# Side-chain substitutions in a minibinder against a SAM domain-containing protein

The target was a SAM domain-containing protein from Clupeocephala.

Target sequence: MADLEINPKNKKQRTQLDDTAPSGLPVDENHFLSGNPAHWSVEEVCQFISSLQGCEDLASQFLSQEIDGQALMLLKEEHLMSTMNIKLGPALKICASINSLKD

Starting binder: MEEPTLESIRAIPEQYPDPEEAKRVLLEEAQEFLERLAAAGAEAEEEEASSELFPLYLEITRIVRRARS

This is the structural model for those sequences.
Amino acid sequence: MADLEINPKNKKQRTQLDDTAPSGLPVDENHFLSGNPAHWSVEEVCQFISSLQGCEDLASQFLSQEIDGQALMLLKEEHLMSTMNIKLGPALKICASINSLKD
Amino acid sequence: MEEPTLESIRAIPEQYPDPEEAKRVLLEEAQEFLERLAAAGAEAEEEEASSELFPLYLEITRIVRRARS
Repeated sequence: MADLEINPKNKKQRTQLDDTAPSGLPVDENHFLSGNPAHWSVEEVCQFISSLQGCEDLASQFLSQEIDGQALMLLKEEHLMSTMNIKLGPALKICASINSLKD
Repeated sequence: MEEPTLESIRAIPEQYPDPEEAKRVLLEEAQEFLERLAAAGAEAEEEEASSELFPLYLEITRIVRRARS
């Protein structure tokens, strides 16, 4: 334990927003992604996670765990939180986004 | 009920004396197992039984990559 207080002013909360003016229609850079997410490569899954607001930092974990599209379809919030140590907020966002793909 | 397991996939190299045949069988069995895991996950929706599919899928995928390298 550090005798130094780790400290509150050391805690940087990034609440700034990106001024993205993309088209409202989602012809995004993930457009090469197969229409069936279950066939996505590990890199395509990584790009998908990177595109989620607040989850950019997590994309490397998906890459290092070699999560491809089929693994992504099997992924549940309990895996995100317990196995990958992802916090509840991002975990729920990732799961909601994955469920949107299954529709 | 008796599905391929991580253990059964790991045992394939020991069951086949010819390394090329062992590799081919492992890749075929692993691929079928991965497809069944993906299908089971899609059908299970939110069942607790499906929570074990993800770690199995990852481990089999790693075995496949090592066999192909």

All structures and outcomes here were computational predictions, untested by experiment.

## Leu37→Met

Leu37, in the binder's second helix, only grazed the target's Leu74. Carrying Leu37→Met, the binder was predicted to bind more weakly than the starting design, which remained the current lead. The mutant could not be placed reliably on the target, leaving no contacts to explain why.

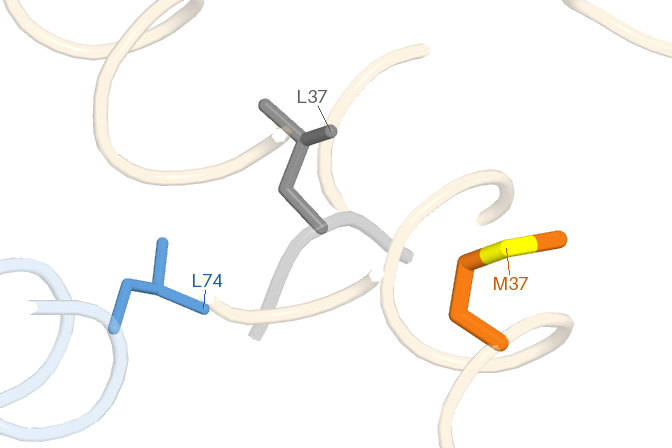
Leu37→Met overlaid on the earlier pose near Leu74, with the old side chain gray, the new one orange and target residues blue. Each close-up shows one of several predicted models, with close polar atoms joined by dashes; a bond that most other predictions lack is treated as absent in the text.

## Gly41→Leu/Tyr57→Phe

Gly41, in the second helix, brushed the target's Leu74. Tyr57, in the third, hydrogen-bonded to the target's Asp68 and lay against it, Gln70, Ala71 and Leu74. The modelled complex bearing both substitutions was much tighter, and this mutant became the current lead.

Leu41 made a backbone hydrogen bond to the target's Lys76, while Phe57 gave up Asp68 but kept its other partners. The binder's Glu47 reached the target's Glu78, and Ser50 replaced Ser51 in bonding to the target's His79. Neither substitution could be credited alone.

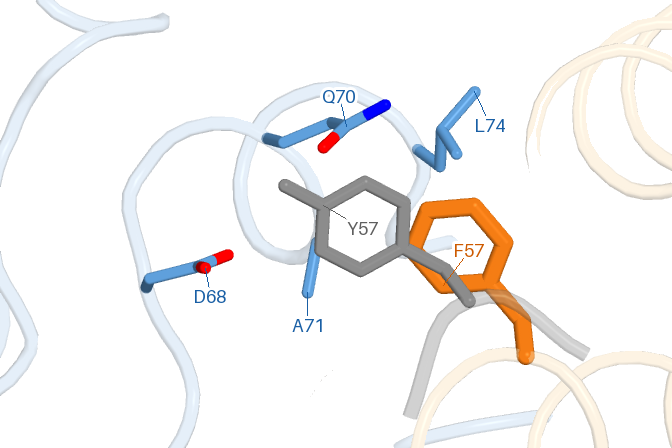
Tyr57→Phe beside the target's Asp68, Gln70, Ala71 and Leu74.

## Ser51→Val

In the current lead, Ser51 of the third helix hydrogen-bonded to the target's Ser82. With Ser51→Val, binding was expected to increase, and the substitution was carried forward. Valine packed against the target's Glu78 and Ser82, although the binder's Leu41 lost its backbone bond. Burying a small nonpolar group apparently outweighed a hydrogen bond that water could also supply.

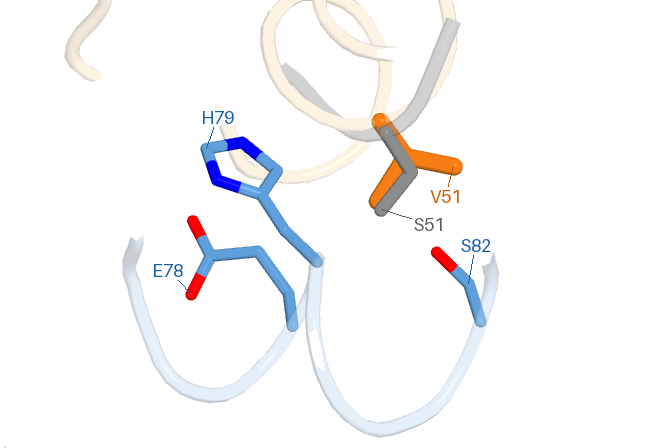
Ser51→Val beside the target's Glu78, His79 and Ser82.

## Arg62→Ser

Arg62, further along the third helix, hydrogen-bonded to both the backbone and side chain of the target's Gln65 and rested on Glu66. When the binder took on Arg62→Ser, its predicted engagement was severely impaired. Serine only skimmed Glu66 and was probably too short to reach Gln65.

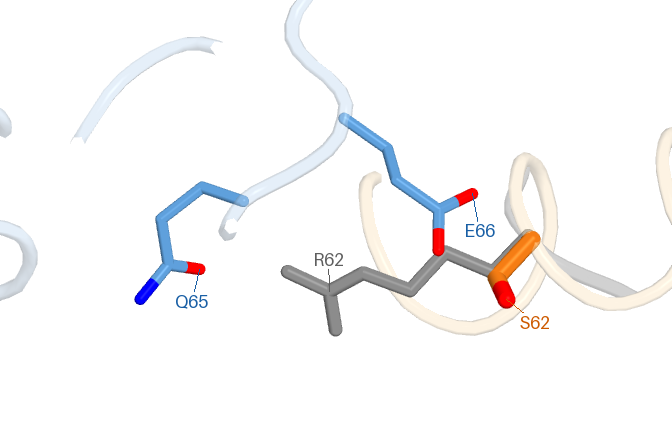
Arg62→Ser near the target's Gln65 and Glu66.

## Leu53→Ile

Leu53, in the third helix, no longer had a consistent target contact. Carrying Leu53→Ile, the binder was predicted to bind about as well as the current lead, which was retained. Isoleucine also stayed clear of the target, so the different branching presumably mattered little.

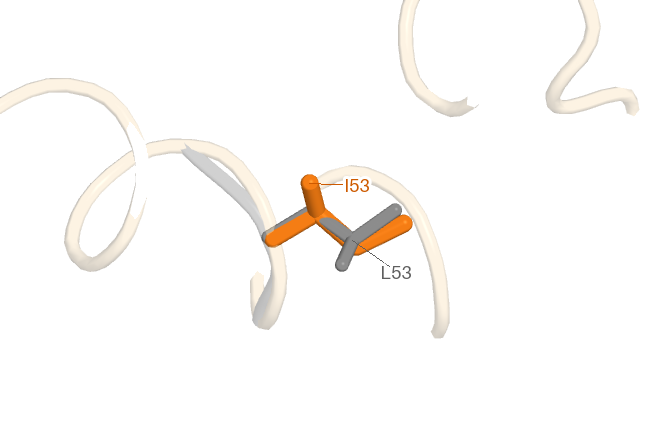
Leu53→Ile, with no target residue near enough to show.

## Ser50→Tyr/Pro55→Ser

In the third helix, Ser50 hydrogen-bonded to the target's His79 through both backbone and side chain, and Pro55 lightly touched the target's Thr83. The modelled complex bearing both substitutions was much looser than with the current lead.

Tyr50 bonded instead to the target's backbone at Leu74 and Lys76 and merely packed on His79, while Ser55 made no lasting contact. The binder's Val51 and Arg62 each lost an interaction too. Losing the His79 bonds was a plausible cause, though Ser55 may have contributed.

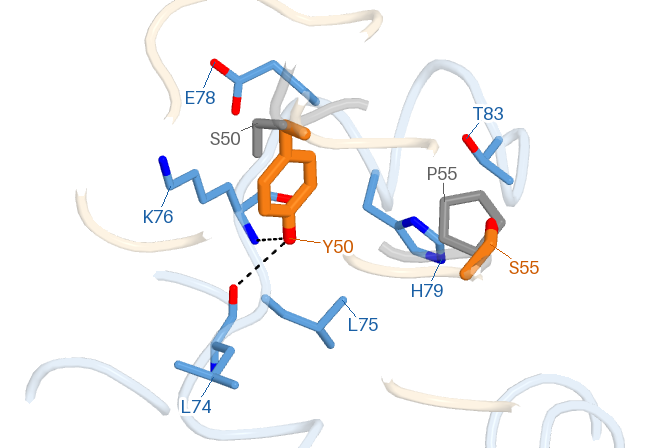
Ser50→Tyr/Pro55→Ser with the target's Leu74, Leu75, Lys76, Glu78, His79 and Thr83.

## Ala38→Ile

Ala38, in the second helix, made glancing contact with the target's Gln70 and Leu74. With Ala38→Ile, binding was expected to decrease relative to the current lead. Isoleucine packed on both residues, but the binder's Leu41 lost its hold on Leu74, suggesting that the added bulk displaced a useful contact.

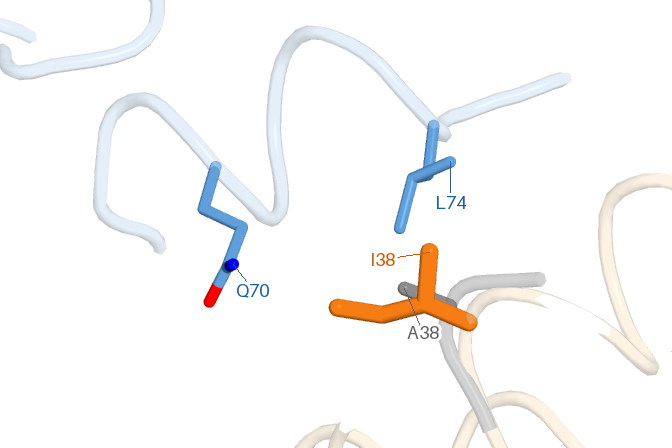
Ala38→Ile beside the target's Gln70 and Leu74.

## Val51→Arg/Arg62→Asn

The binder's Val51 lay against the target's Glu78 and Ser82, while Arg62 engaged the target's Gln65 and Glu66. With both substitutions, predicted engagement was greatly impaired.

The binder shifted on the target. Arg51 kept valine's packing partners without forming a salt bridge to Glu78, and Asn62 scarcely reached Glu66. Shortening residue 62 could have accounted for the loss, as with serine, but the two effects were not separated.

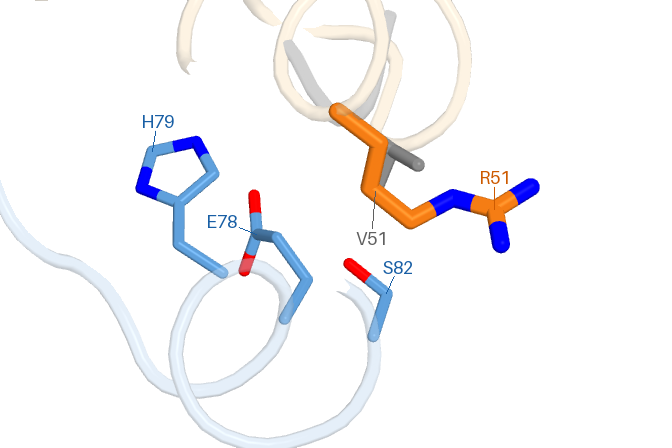
Val51→Arg beside the target's Glu78, His79 and Ser82.

## Phe57→His

The binder's Phe57 covered the target's Gln70, Ala71 and Leu74. Carrying Phe57→His, the binder was predicted to be weaker than the current lead. Histidine kept Ala71 and Leu74 but lost Gln70. Despite contacts gained elsewhere, the smaller, more polar ring seemed a poorer match for this largely nonpolar patch.

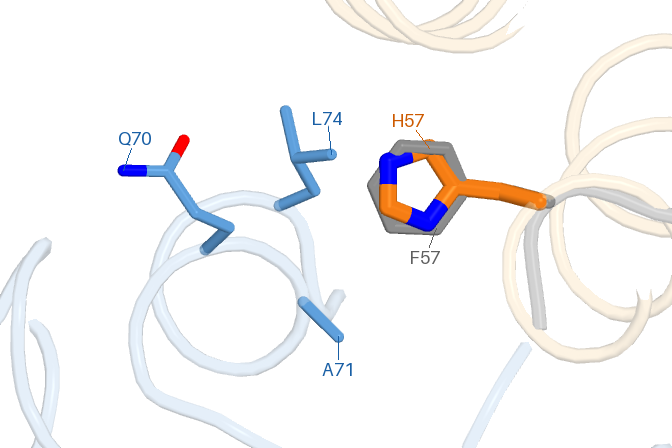
Phe57→His against the target's Gln70, Ala71 and Leu74.

## Glu47→Asn

Glu47, early in the third helix, packed on the target's Glu78, bringing two negative charges together. The modelled complex bearing Glu47→Asn was looser than with the current lead. Asparagine hardly touched Glu78, and the binder moved. The longer side chain's packing may have been worth more than relief from repulsion.

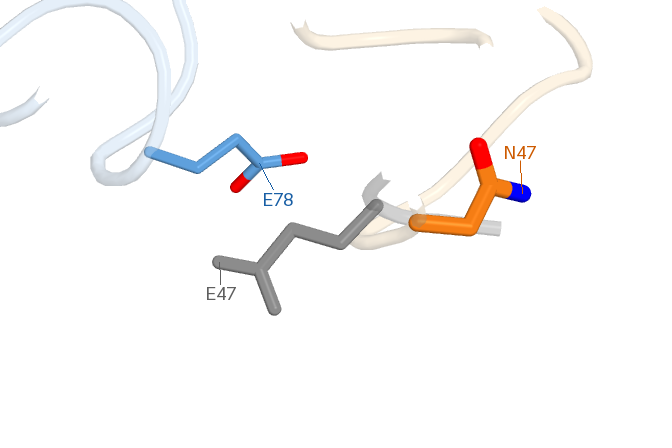
Glu47→Asn near the target's Glu78.

## Ser50→Thr/Val51→Ser

The binder's Ser50 hydrogen-bonded to the target's His79, and Val51 packed on the target's Glu78 and Ser82. With both substitutions, binding was expected to fall steeply.

Thr50 bonded to Glu78 and only leaned on His79, Ser51 found no stable partner, and the binder's Glu47 left Glu78. Reversing the favorable valine substitution probably explained part of the loss, and the missing His79 bonds may have added to it.

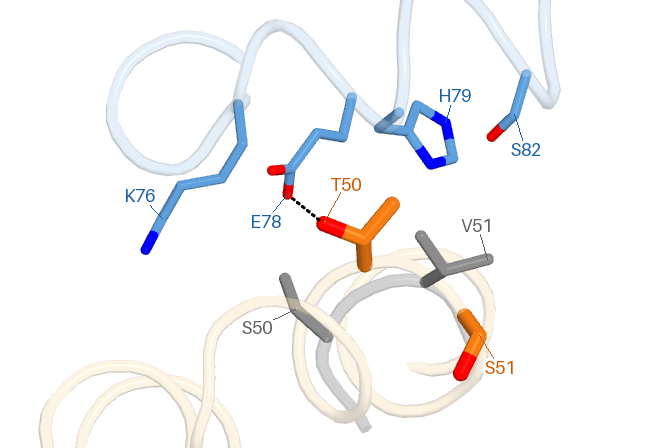
Ser50→Thr/Val51→Ser with the target's Lys76, Glu78, His79 and Ser82.

## Glu47→Gln/Phe57→Arg

The binder's Glu47 rested on the target's Glu78, and Phe57 on the target's Gln70, Ala71 and Leu74. When the binder took on both substitutions, its predicted engagement was badly impaired. No dependable binding arrangement emerged. A charge on the nonpolar patch was a likely liability, but the effect of Gln47 remained unknown.

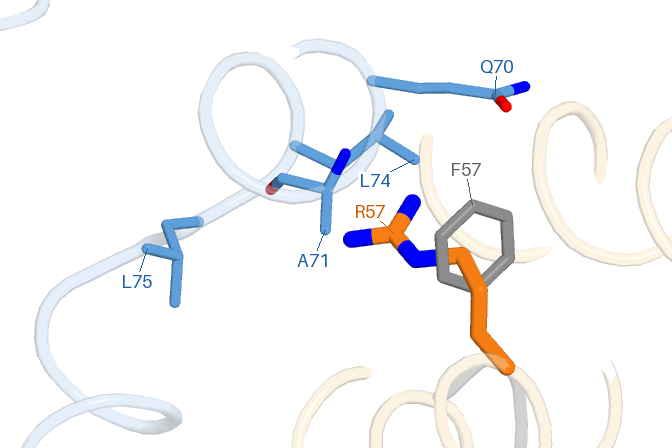
Phe57→Arg overlaid on the earlier pose near the target's Gln70, Ala71, Leu74 and Leu75.

## Ser50→Trp

The binder's Ser50 made its paired hydrogen bonds to the target's His79. Carrying Ser50→Trp, the binder was predicted to be far weaker than the current lead.

Tryptophan packed on the target's Leu74, Leu75 and His79 but made neither bond, and the binder's Glu47, Val51 and Phe54 each lost a contact. Like the tyrosine and threonine mutants, this suggested that larger residues disturbed a close fit around His79.

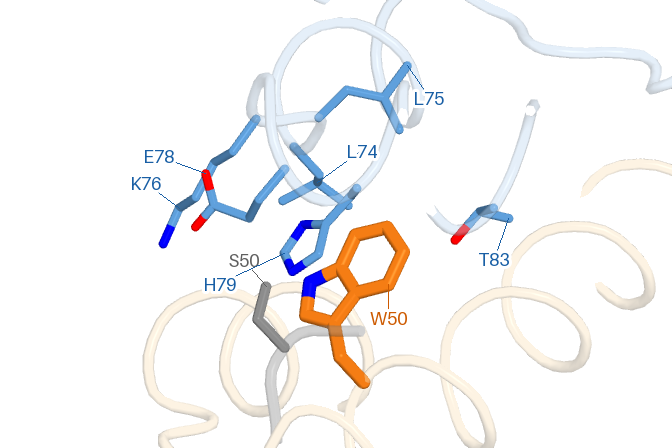
Ser50→Trp among the target's Leu74, Leu75, Lys76, Glu78, His79 and Thr83.

## Phe54→Tyr

Phe54, in the third helix, sat against the target's Leu75 and His79. The modelled complex bearing Phe54→Tyr was looser than with the current lead. Tyrosine kept both contacts, added the target's Ala71 and Leu74, and hydrogen-bonded to the Ala71 backbone. These gains did not explain the outcome, although stripping water from the hydroxyl may have cost more than the bond returned.

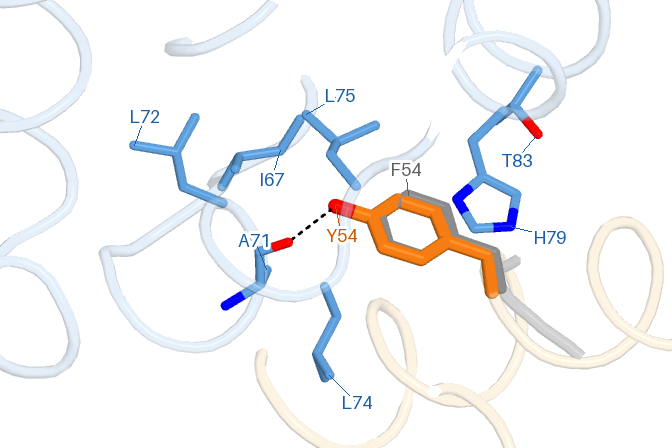
Phe54→Tyr among the target's Ile67, Ala71, Leu72, Leu74, Leu75, His79 and Thr83.

## Phe57→Tyr

The binder's Phe57 lay across the target's Gln70, Ala71 and Leu74. With Phe57→Tyr, binding was expected to stay roughly level, and the current lead kept phenylalanine. Tyrosine packed on Ala71 and Leu74 without recovering its original bond to the target's Asp68. Either ring seemed adequate, hinting that Gly41→Leu had supplied much of the earlier joint gain.

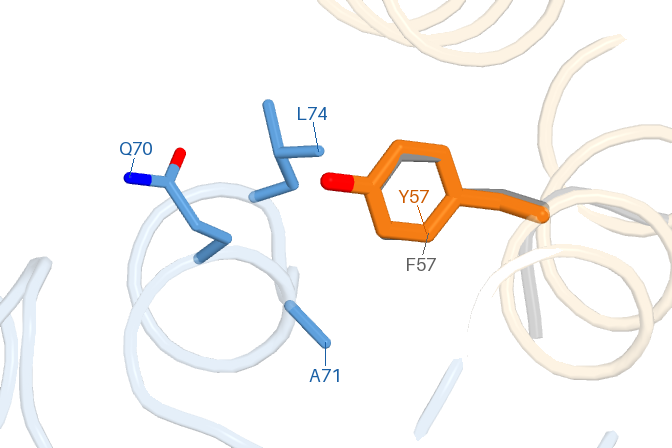
Phe57→Tyr against the target's Gln70, Ala71 and Leu74.

## Thr61→Ser

Thr61, in the third helix, was in marginal contact with the target's Asp68. When the binder took on Thr61→Ser, its predicted engagement was enhanced, and this mutant became the current lead. Serine touched Asp68 just as lightly, but the binder's Arg65 now packed on the target's Val42. Removing a methyl group may have let it settle closer, though the direct contacts offered no explanation.

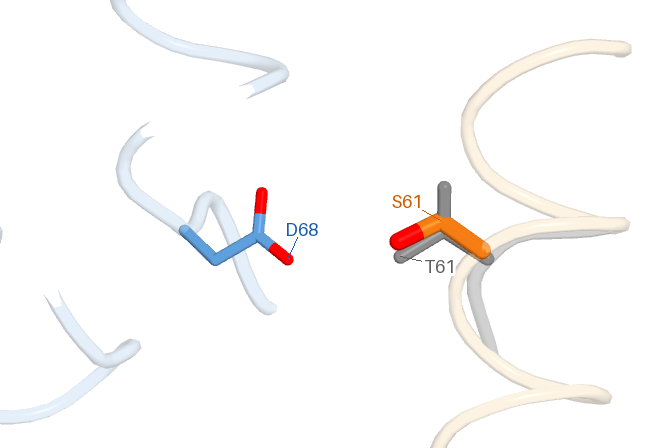
Thr61→Ser near the target's Asp68.

## Arg36→Ala

Arg36, in the second helix, had no persistent partner on the target. Carrying Arg36→Ala, the binder was predicted to differ little from the current lead, and the substitution was not kept. Alanine made no regular contact either, consistent with a position outside the interface.

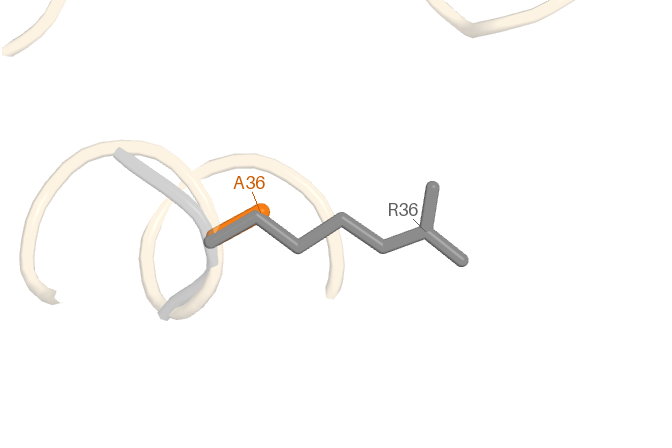
Arg36→Ala, with no target residue within drawing range.

## Phe57→Glu/Arg65→Asn

The binder's Phe57 covered the target's Gln70, Ala71 and Leu74. Arg65, late in the third helix, packed on the target's Val42 and formed salt bridges with its Glu66 and Asp68. The complex bearing both substitutions was predicted to be much looser than with the current lead.

The mutant had no trustworthy placement on the target. Putting an acid on the nonpolar patch and removing a cation from the acidic loop could each have been responsible.

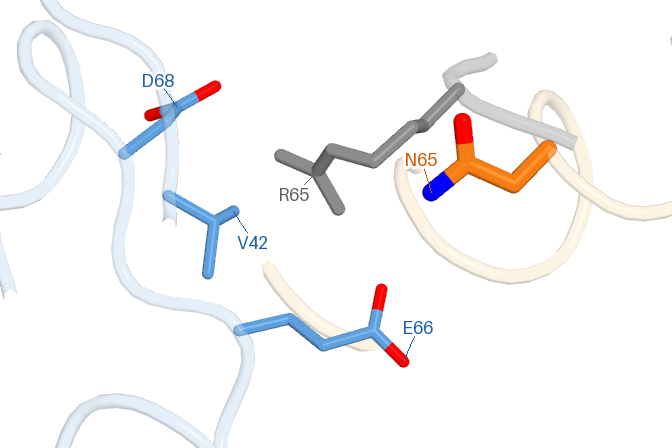
Arg65→Asn overlaid on the earlier pose near the target's Val42, Glu66 and Asp68.

## The final design and the target's preferences

The best design carried Gly41→Leu/Ser51→Val/Tyr57→Phe/Thr61→Ser. It was predicted to bind far more strongly than the starting design, with a confidently modelled interface.

Final binder: MEEPTLESIRAIPEQYPDPEEAKRVLLEEAQEFLERLAAALAEAEEEEASVELFPLFLEISRIVRRARS

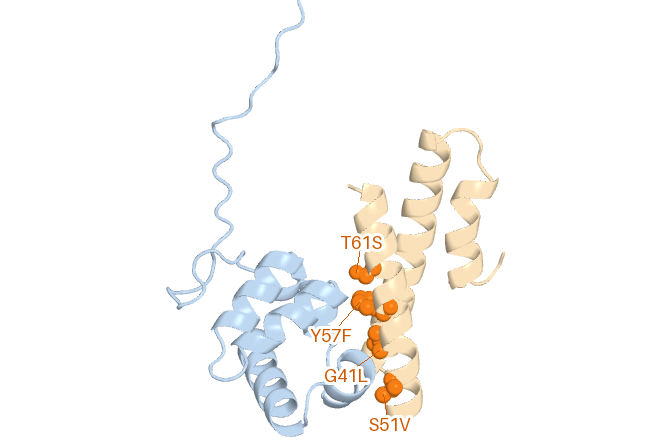
The final complex, with the target pale blue, the binder pale orange and side chains that differ from the start as orange spheres.

The predictions favored a nonpolar center, with the binder's Leu41 on the target's Leu74, Phe54 on Leu75, His79 and Thr83, and Phe57 on Gln70, Ala71 and Leu74. Tyrosine was tolerated at binder position 57 but not at 54. The binder's Leu58, never varied, covered the target's Ile67.

At one end, they favored a small serine at binder position 50 to hydrogen-bond with the target's His79, valine at 51 against Glu78 and Ser82, and glutamate over asparagine at 47. At the other, they favored serine at 61 and long, positive side chains along the target's acidic loop. The binder's Arg62 bonded to Gln65, Arg65 paired with Glu66 and Asp68, and the unvaried Arg66 paired with Glu66.

The predictions argued against added bulk at binder positions 38 and 50, methionine at 37, a short residue at 62 and histidine at 57. Charges at 57 and the loss of Arg65 also looked unfavorable, though they were tried only in double mutants.